# Mutations in a minibinder against a phage tail protein

The binder covers a largely acidic surface of the phage tail protein, where helices and their adjoining loops present aspartate and glutamate side chains among exposed hydrophobic ones. It is a helical minibinder of 92 residues. All structures and effects on binding described here are computed, not measured.

Target sequence: MKVWARKGELITDLLFKHARQDSDPLEVEFYRLNPHVRGDIFTADTEVQLPELLTVEPTQSVTRSWD

Starting binder sequence: SPEEVLAMSFDEFVALMRTKDTSALGKYMTKPFFDQQSIEDLELLKERSGSRLKRFNELVGDSEEEDILMTRNRMRVFLRYAKRALKIKQNQ

Computed backbone of the complex, before any changes:
């Protein structure tokens, strides 16, 4: 799935907005899919490929709890 | 600077995490920011951000409002990056 990222947007905000997740493995996969992206914040408007491996649909779980 | 974030009140930190100008977050919400910090400062950042996240969760409960969810996620990311940087430095 391809989406547009905006200059100044956090990569983790983009991942949470579209996949409802952010995690170290998800970020690693994102960078693998998008070798043109560098840093933690987009430096220009760019099209990116979202990771498809981690489509988690929390349908009533306690995934909001943190250790 | 880590002193700037550590000196924020809870309300100030939440306001930062809620900002619609995400370029303002670019000073703090990056791996290089955390990677430059000493172990002592990272421990403080981890402890303070964990406490702030816990406090925020107590205040907002089970809210599903998108702004609240996004803010909470940013606070989670801040904590995660502090933990990551601390672990890397401790394993050297």
């Amino acid at each position: 799935m391809k989406v547009w990222a905006r200059k100044g947007e956090l990569i983790t905000d983009l991942l949470f907005k579209h996949a409802r997740q952010d995690s170290d493995p998800l970020e690693v996969e994102f960078y693998r899919l998008n070798p043109h992206v560098r840093g933690d914040i987009f430096t220009a408007d760019t099209e990116v490929q979202l990771p498809e491996l981690l489509t988690v649909e929390p349908t009533q779980s306690v995934t909001r709890s943190w250790d | 600077s880590p002193e700037e974030v550590l000196a924020m009140s809870f309300d100030e930190f939440v306001a930062l995490m809620r900002t619609k100008d995400t370029s303002a977050l670019g000073k703090y919400m990056t791996k290089p920011f955390f990677d430059q910090q000493s172990i002592e400062d990272l421990e403080l950042l981890k402890e303070r951000s964990g406490s702030r996240l816990k406090r925020f969760n107590e205040l907002v409960g089970d809210s599903e409002e998108e702004d609240i969810l996004m803010t909470r996620n940013r606070m989670r990311v801040f904590l995660r990056y502090a933990k990551r940087a601390l672990k890397i430095k401790q394993n050297q």

In the starting design, binder helix 6 runs across target T12, D13 and F16, the loop from R20 to S23, and on to D24 and E27. Binder helix 3 and the residues just after it meet target G8, L10, D40 and I41. Further contacts reach R64 and W66 near the target's C terminus. Each mutant is made from, and compared with, the incumbent, meaning the best design so far.

## Y81R

Y81R is predicted to leave binding about the same. In binder helix 6, the tyrosine lies against target E27 and hydrogen-bonds to it, whereas arginine forms salt bridges with target E27 and D40. Elsewhere, binder E64 loses its salt bridge to target R64. This acidic patch appears to accept either a neutral or a charged hydrogen-bond donor. The starting design remains the incumbent.

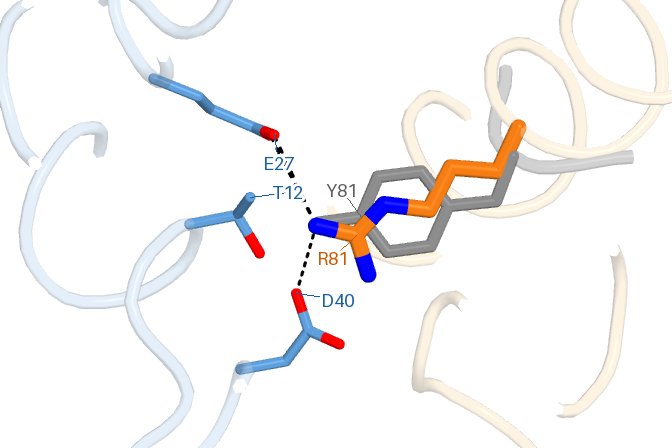
Y81R near target T12, E27 and D40, with the old side chain in gray, the new one in orange and target residues in blue. Here and below, any dashes link polar atoms that lie close in one sampled model; the description keeps to bonds found in a majority of the models.

## T22R+N73Y

The T22R+N73Y mutant is expected to be a weaker binder and is set aside. In binder helix 3, R22 rests against target G8 and E9 but lacks threonine's hydrogen bond to the G8 backbone. In helix 6, Y73 touches target T12, F16 and D22, trading a hydrogen bond to D22 for one to the T12 backbone. Binder L69 also loses contact with target F16, perhaps crowded by the tyrosine, although either mutation could be responsible for the decline.

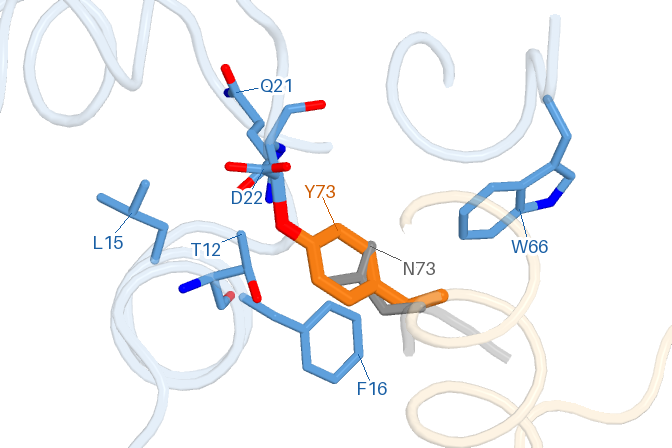
N73Y among target residues including T12, F16 and D22.

## G26N+R74N

G26N+R74N is predicted to diminish binding greatly and is not kept. Beforehand, G26 in binder helix 3 only grazes target I41, while R74 in helix 6 forms a salt bridge with target D13. The mutant cannot be placed reliably on the target, so its contacts are unknown. Loss of the charge pair is a plausible cause, but the mutations are not tested separately.

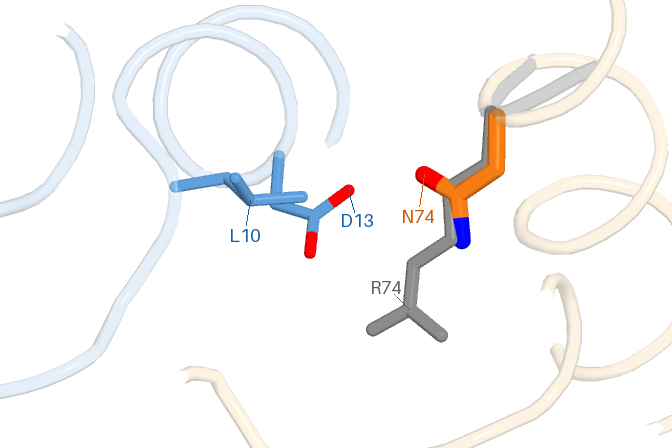
R74N beside target L10 and D13, with the mutant laid onto the incumbent's pose.

## E64Q+R76Y

With E64Q+R76Y, predicted binding is essentially unchanged, and the incumbent stays. Neutralizing binder loop residue E64 removes its salt bridge to target R64. In helix 6, Y76 keeps the arginine's contact with target W66 but gives up the salt bridge to target D22. Neither charge pair seems essential in this design.

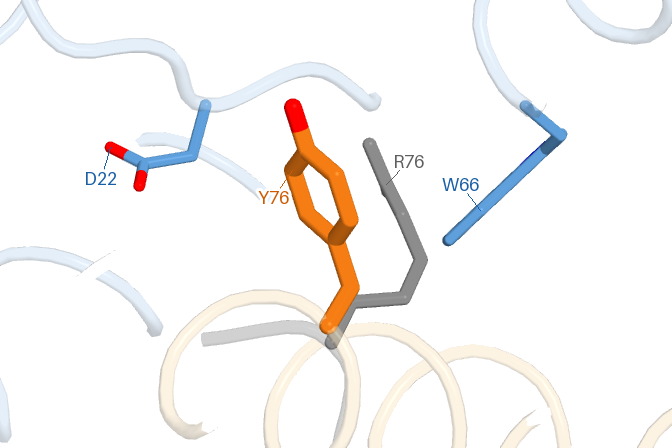
R76Y with target D22 and W66.

## R76F

R76F is expected to make neither a stronger nor a weaker binder, and it is not carried forward. Phenylalanine only brushes target D22 and W66, where arginine makes a salt bridge and a packing contact, respectively. Together with the tyrosine result, this suggests that binder position 76 contributes little at this stage.

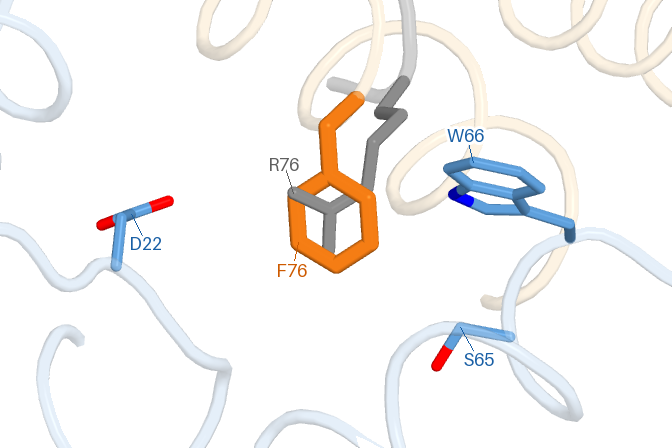
R76F with target D22, S65 and W66.

## N73H

N73H is predicted to boost binding, and this mutant becomes the incumbent. In the middle of binder helix 6, asparagine touches target F16 and hydrogen-bonds to target D22. Histidine instead nestles against target T12, D13 and F16, with hydrogen bonds to D13 and the T12 backbone. Its compact polar ring probably suits a site that offers both packing surface and hydrogen-bond acceptors. Nearby, binder R84 gains a salt bridge to target D24, and binder R80 exchanges its salt bridge with target D22 for a hydrogen bond to that residue's backbone.

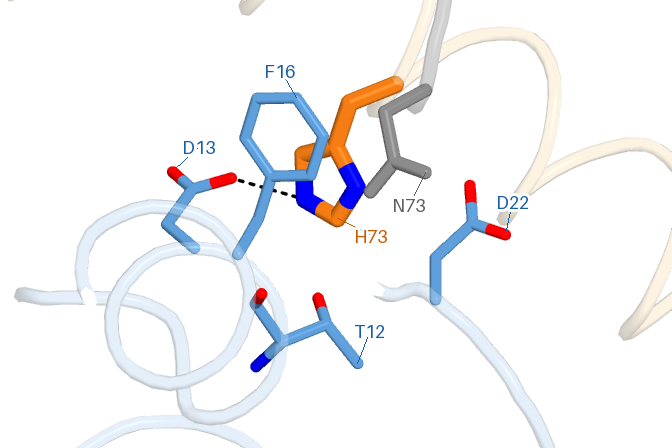
N73H surrounded by target T12, D13, F16 and D22.

## H73L

The H73L mutant is expected to be a weaker binder, so histidine stays. Leucine lies against target F16 and D22 but cannot reproduce the hydrogen bonds to target T12 and D13. Because this is the only mutation, the result suggests that hydrophobic contact alone does not replace the polar ring.

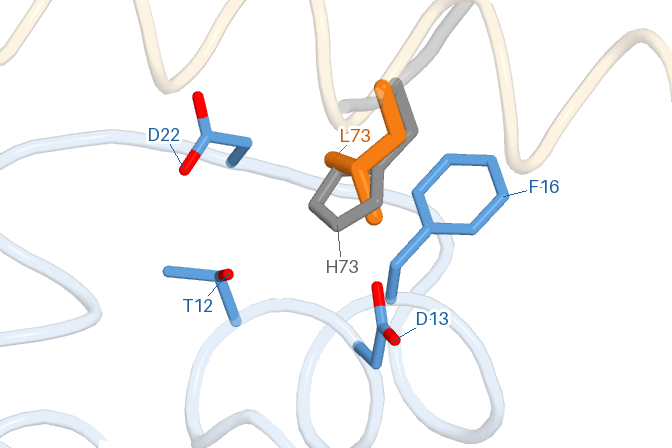
H73L with target T12, D13, F16 and D22.

## K31R+R74V+R80K+K83R

K31R+R74V+R80K+K83R is predicted to diminish binding sharply and is discarded. In the incumbent, K31 of helix 4 makes a backbone hydrogen bond with target D40. In helix 6, R74 pairs with target D13, R80 pairs with target D24 and E27, and K83 has no lasting partner. The mutant has no trustworthy bound arrangement. R74V is a suspect because it alone removes a charge, although lysine at position 80 may also span the acidic residues less well than arginine.

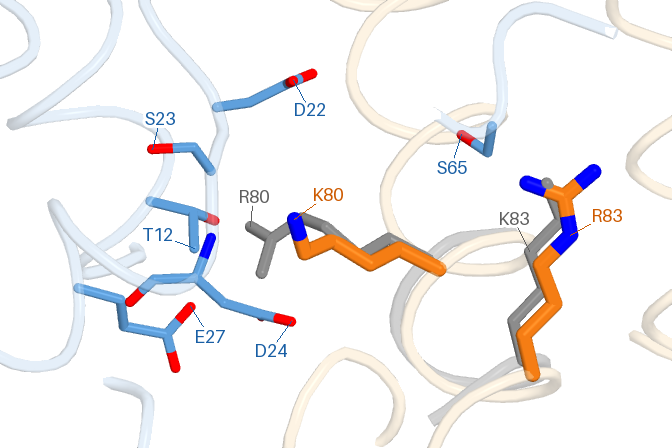
R80K and K83R laid onto the incumbent's pose, near target residues including D22, S23, D24 and E27.

## G26F

G26F has little predicted effect on binding, and the incumbent is retained. Where glycine in binder helix 3 scarcely reaches target I41, phenylalanine covers both G8 and I41. Binder R84 also gains a salt bridge to target E27. There appears to be room for a ring here, but the added contacts bring no clear benefit.

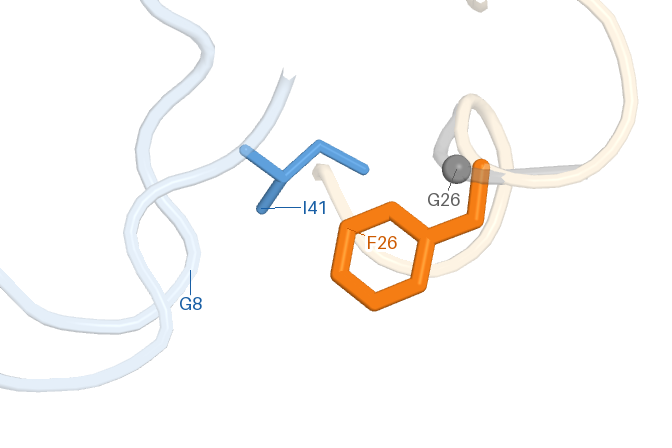
G26F next to target G8 and I41.

## T30V+M70F+R74Y+Y81R

The T30V+M70F+R74Y+Y81R mutant is expected to be a much weaker binder and is dropped. In the incumbent, loop residue T30 touches target D40, M70 lies across target D13, F16 and K17, and R74 and Y81 engage target D13 and E27, respectively. The mutant's placement is too uncertain to assign new contacts. Y81R alone is tolerated in the starting design, which points toward the other mutations. R74 is again replaced in a mutant that fares very poorly, though never in isolation.

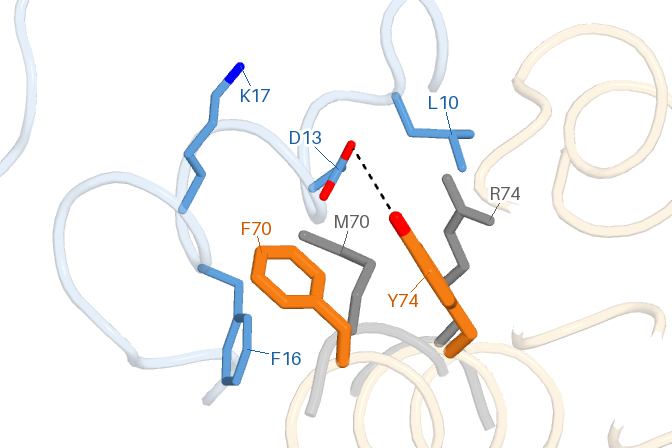
M70F and R74Y with target L10, D13, F16 and K17.

## E66Q+H73F

E66Q+H73F is predicted to diminish binding, leaving the incumbent in place. In binder helix 6, Q66 loses the glutamate's salt bridge to target R20 and makes only glancing contact. F73 sits against target T12, F16 and D22 without histidine's hydrogen bonds. Either loss may matter, but the result agrees with H73L in suggesting that position 73 needs more than nonpolar bulk.

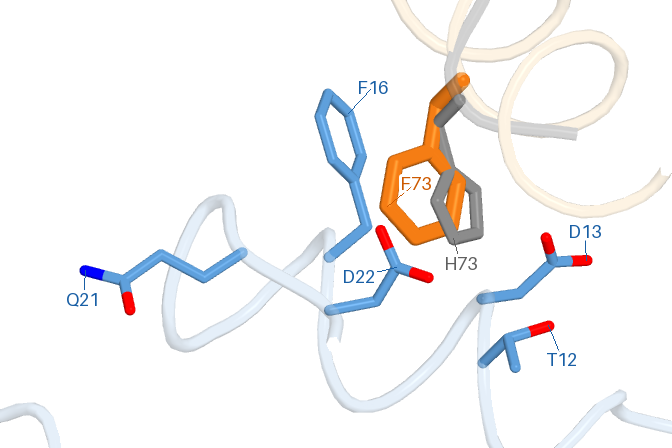
H73F among target T12, D13, F16, Q21 and D22.

## S9T+G26F+K31H+R84K

The S9T+G26F+K31H+R84K mutant is expected to be a stronger binder, and all its mutations pass into the new incumbent. Binder H31 keeps the backbone hydrogen bond with target D40, settles against that residue and adds a hydrogen bond to target E27. F26 again covers target G8 and I41, and K84 in helix 6 preserves the salt bridge to target D24. Binder loop position 9 has no persistent contact before or after. Since G26F alone changes little, K31H is an appealing explanation, but the gain can only be assigned to the combination.

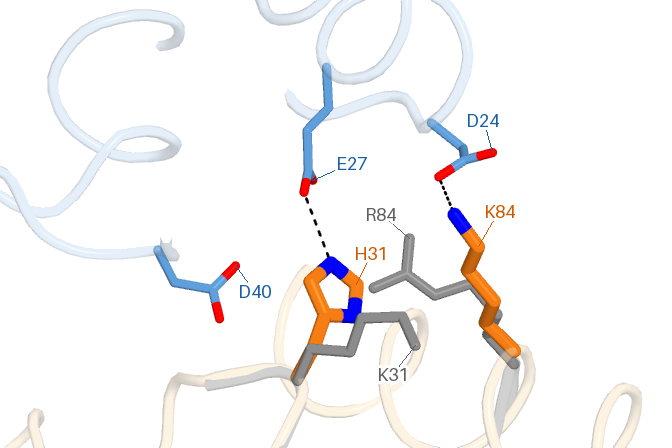
K31H and R84K with target D24, E27 and D40.

## E4V+D62N

E4V+D62N is predicted to boost binding, and both mutations are carried forward. Neither binder position 4, in helix 1, nor position 62, in a loop, touches the target consistently in the incumbent or the mutant, so contacts do not explain the gain. Both mutations remove negative charge, which might ease the approach to an acidic surface.

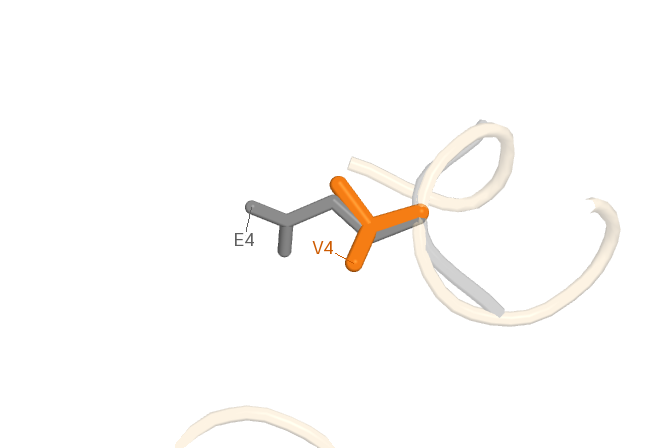
E4V in the binder, with no target residue close enough to be drawn.

## T30H+M70A

T30H+M70A is expected to yield a far weaker binder and is rejected. Binder H30 touches target D40 as threonine does, but A70 hardly reaches target F16, whereas methionine spans D13, F16 and K17. The binder also loses packing from F26 to target G8 and from H31 to target D40, along with the salt bridge from K84 to target D24. A gap left by the methionine is the likeliest cause, although T30H may contribute.

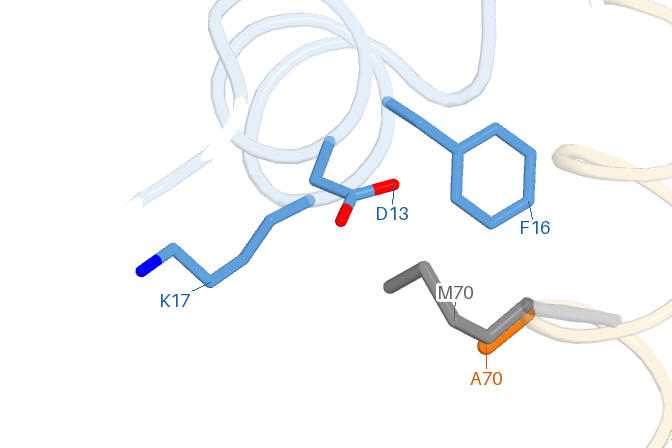
M70A opposite target D13, F16 and K17.

## K84R

K84R, a return to the starting residue, is predicted to diminish binding, so lysine is kept. Binder K84 lies against target D24 and forms a salt bridge with it, while arginine now makes only marginal contact. A hydrogen bond that the incumbent's H73 makes to target D22 also disappears. Arginine does pair with D24 in earlier designs, so the preference for lysine may depend on the surrounding interface.

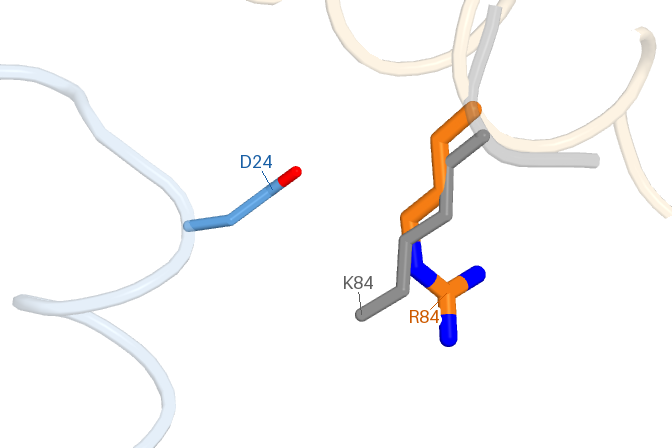
K84R beside target D24.

## L25I+E66R+L69F+M70T

The L25I+E66R+L69F+M70T mutant is expected to be a much weaker binder and is not adopted. Binder I25, in helix 3, keeps contact with target L10 and adds I41, while F69, in helix 6, keeps target F16 and adds R20. However, R66 loses the salt bridge to target R20, whose charge it now shares, and T70 loses methionine's contacts with target D13, F16 and K17. Binder T22 and F26 also release target G8. The changes at positions 66 and 70 plausibly outweigh the added packing, though neither is isolated.

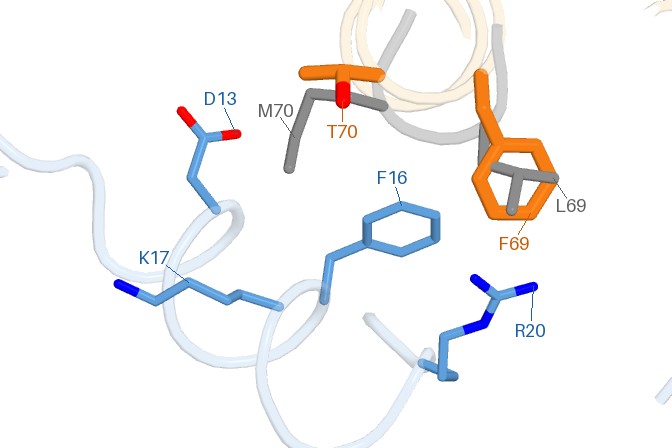
M70T and L69F with target D13, F16, K17 and R20.

## V77S

V77S is predicted to diminish binding severely, and valine is retained. In binder helix 6, valine fits against target T12 and D22, whereas serine offers a hydrogen bond to T12 without that packing. Binder H73 loses its hydrogen bond to target D22 and R76 its salt bridge there, although R80 gains one. The small nonpolar side chain probably fills a space and supports the polar contacts around it.

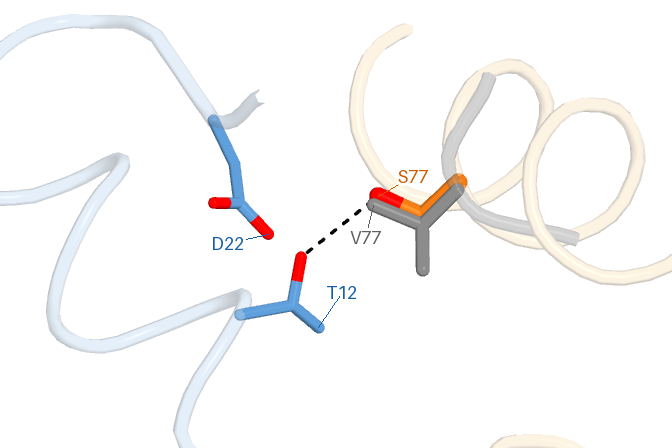
V77S with target T12 and D22.

## The final design

The best design overall is E4V+S9T+G26F+K31H+D62N+N73H+R84K. It is expected to be a far stronger binder than the starting design, and its interface is modelled with confidence.

Final binder sequence: SPEVVLAMTFDEFVALMRTKDTSALFKYMTHPFFDQQSIEDLELLKERSGSRLKRFNELVGNSEEEDILMTRHRMRVFLRYAKKALKIKQNQ

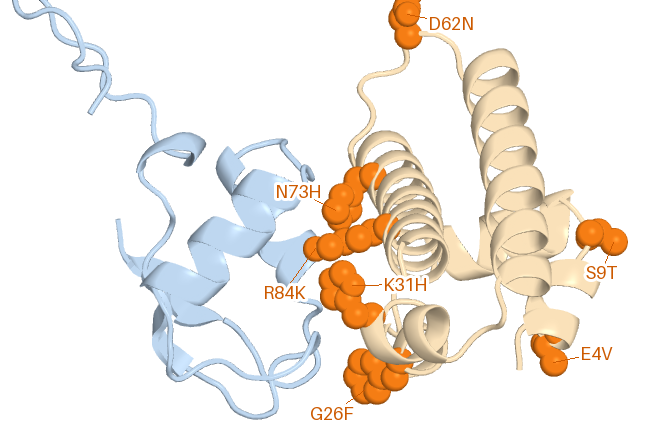
The whole final complex, with the target in pale blue, the binder in pale orange and side chains that differ from the start as orange spheres.

## What this target wants from a binder

The predictions favor a binder helix that lays nonpolar side chains over the region of target T12 and F16, with a long, flexible methionine at position 70 and a compact valine at 77. Between them, position 73 does best with histidine, which both packs and hydrogen-bonds.

Around this core, they favor complementary charges: binder R74 against target D13, R80 against D24 and E27, K84 against D24, and E66 against R20. Of these, only position 84 is tested alone. Binder H31 and Y81 supply hydrogen bonds to target E27, while binder L25, F26 and M29 cover the patch formed by target G8, L10 and I41. Binder positions 76 and 81 tolerate the substitutions tried, and less negative charge away from the interface may help.

The predictions argue against serine at binder position 77, a purely hydrophobic residue at 73 and, in the final setting, arginine at 84. On the less direct evidence of combined mutations, they also disfavor shortening M70, replacing R74 and removing the negative charge at 66.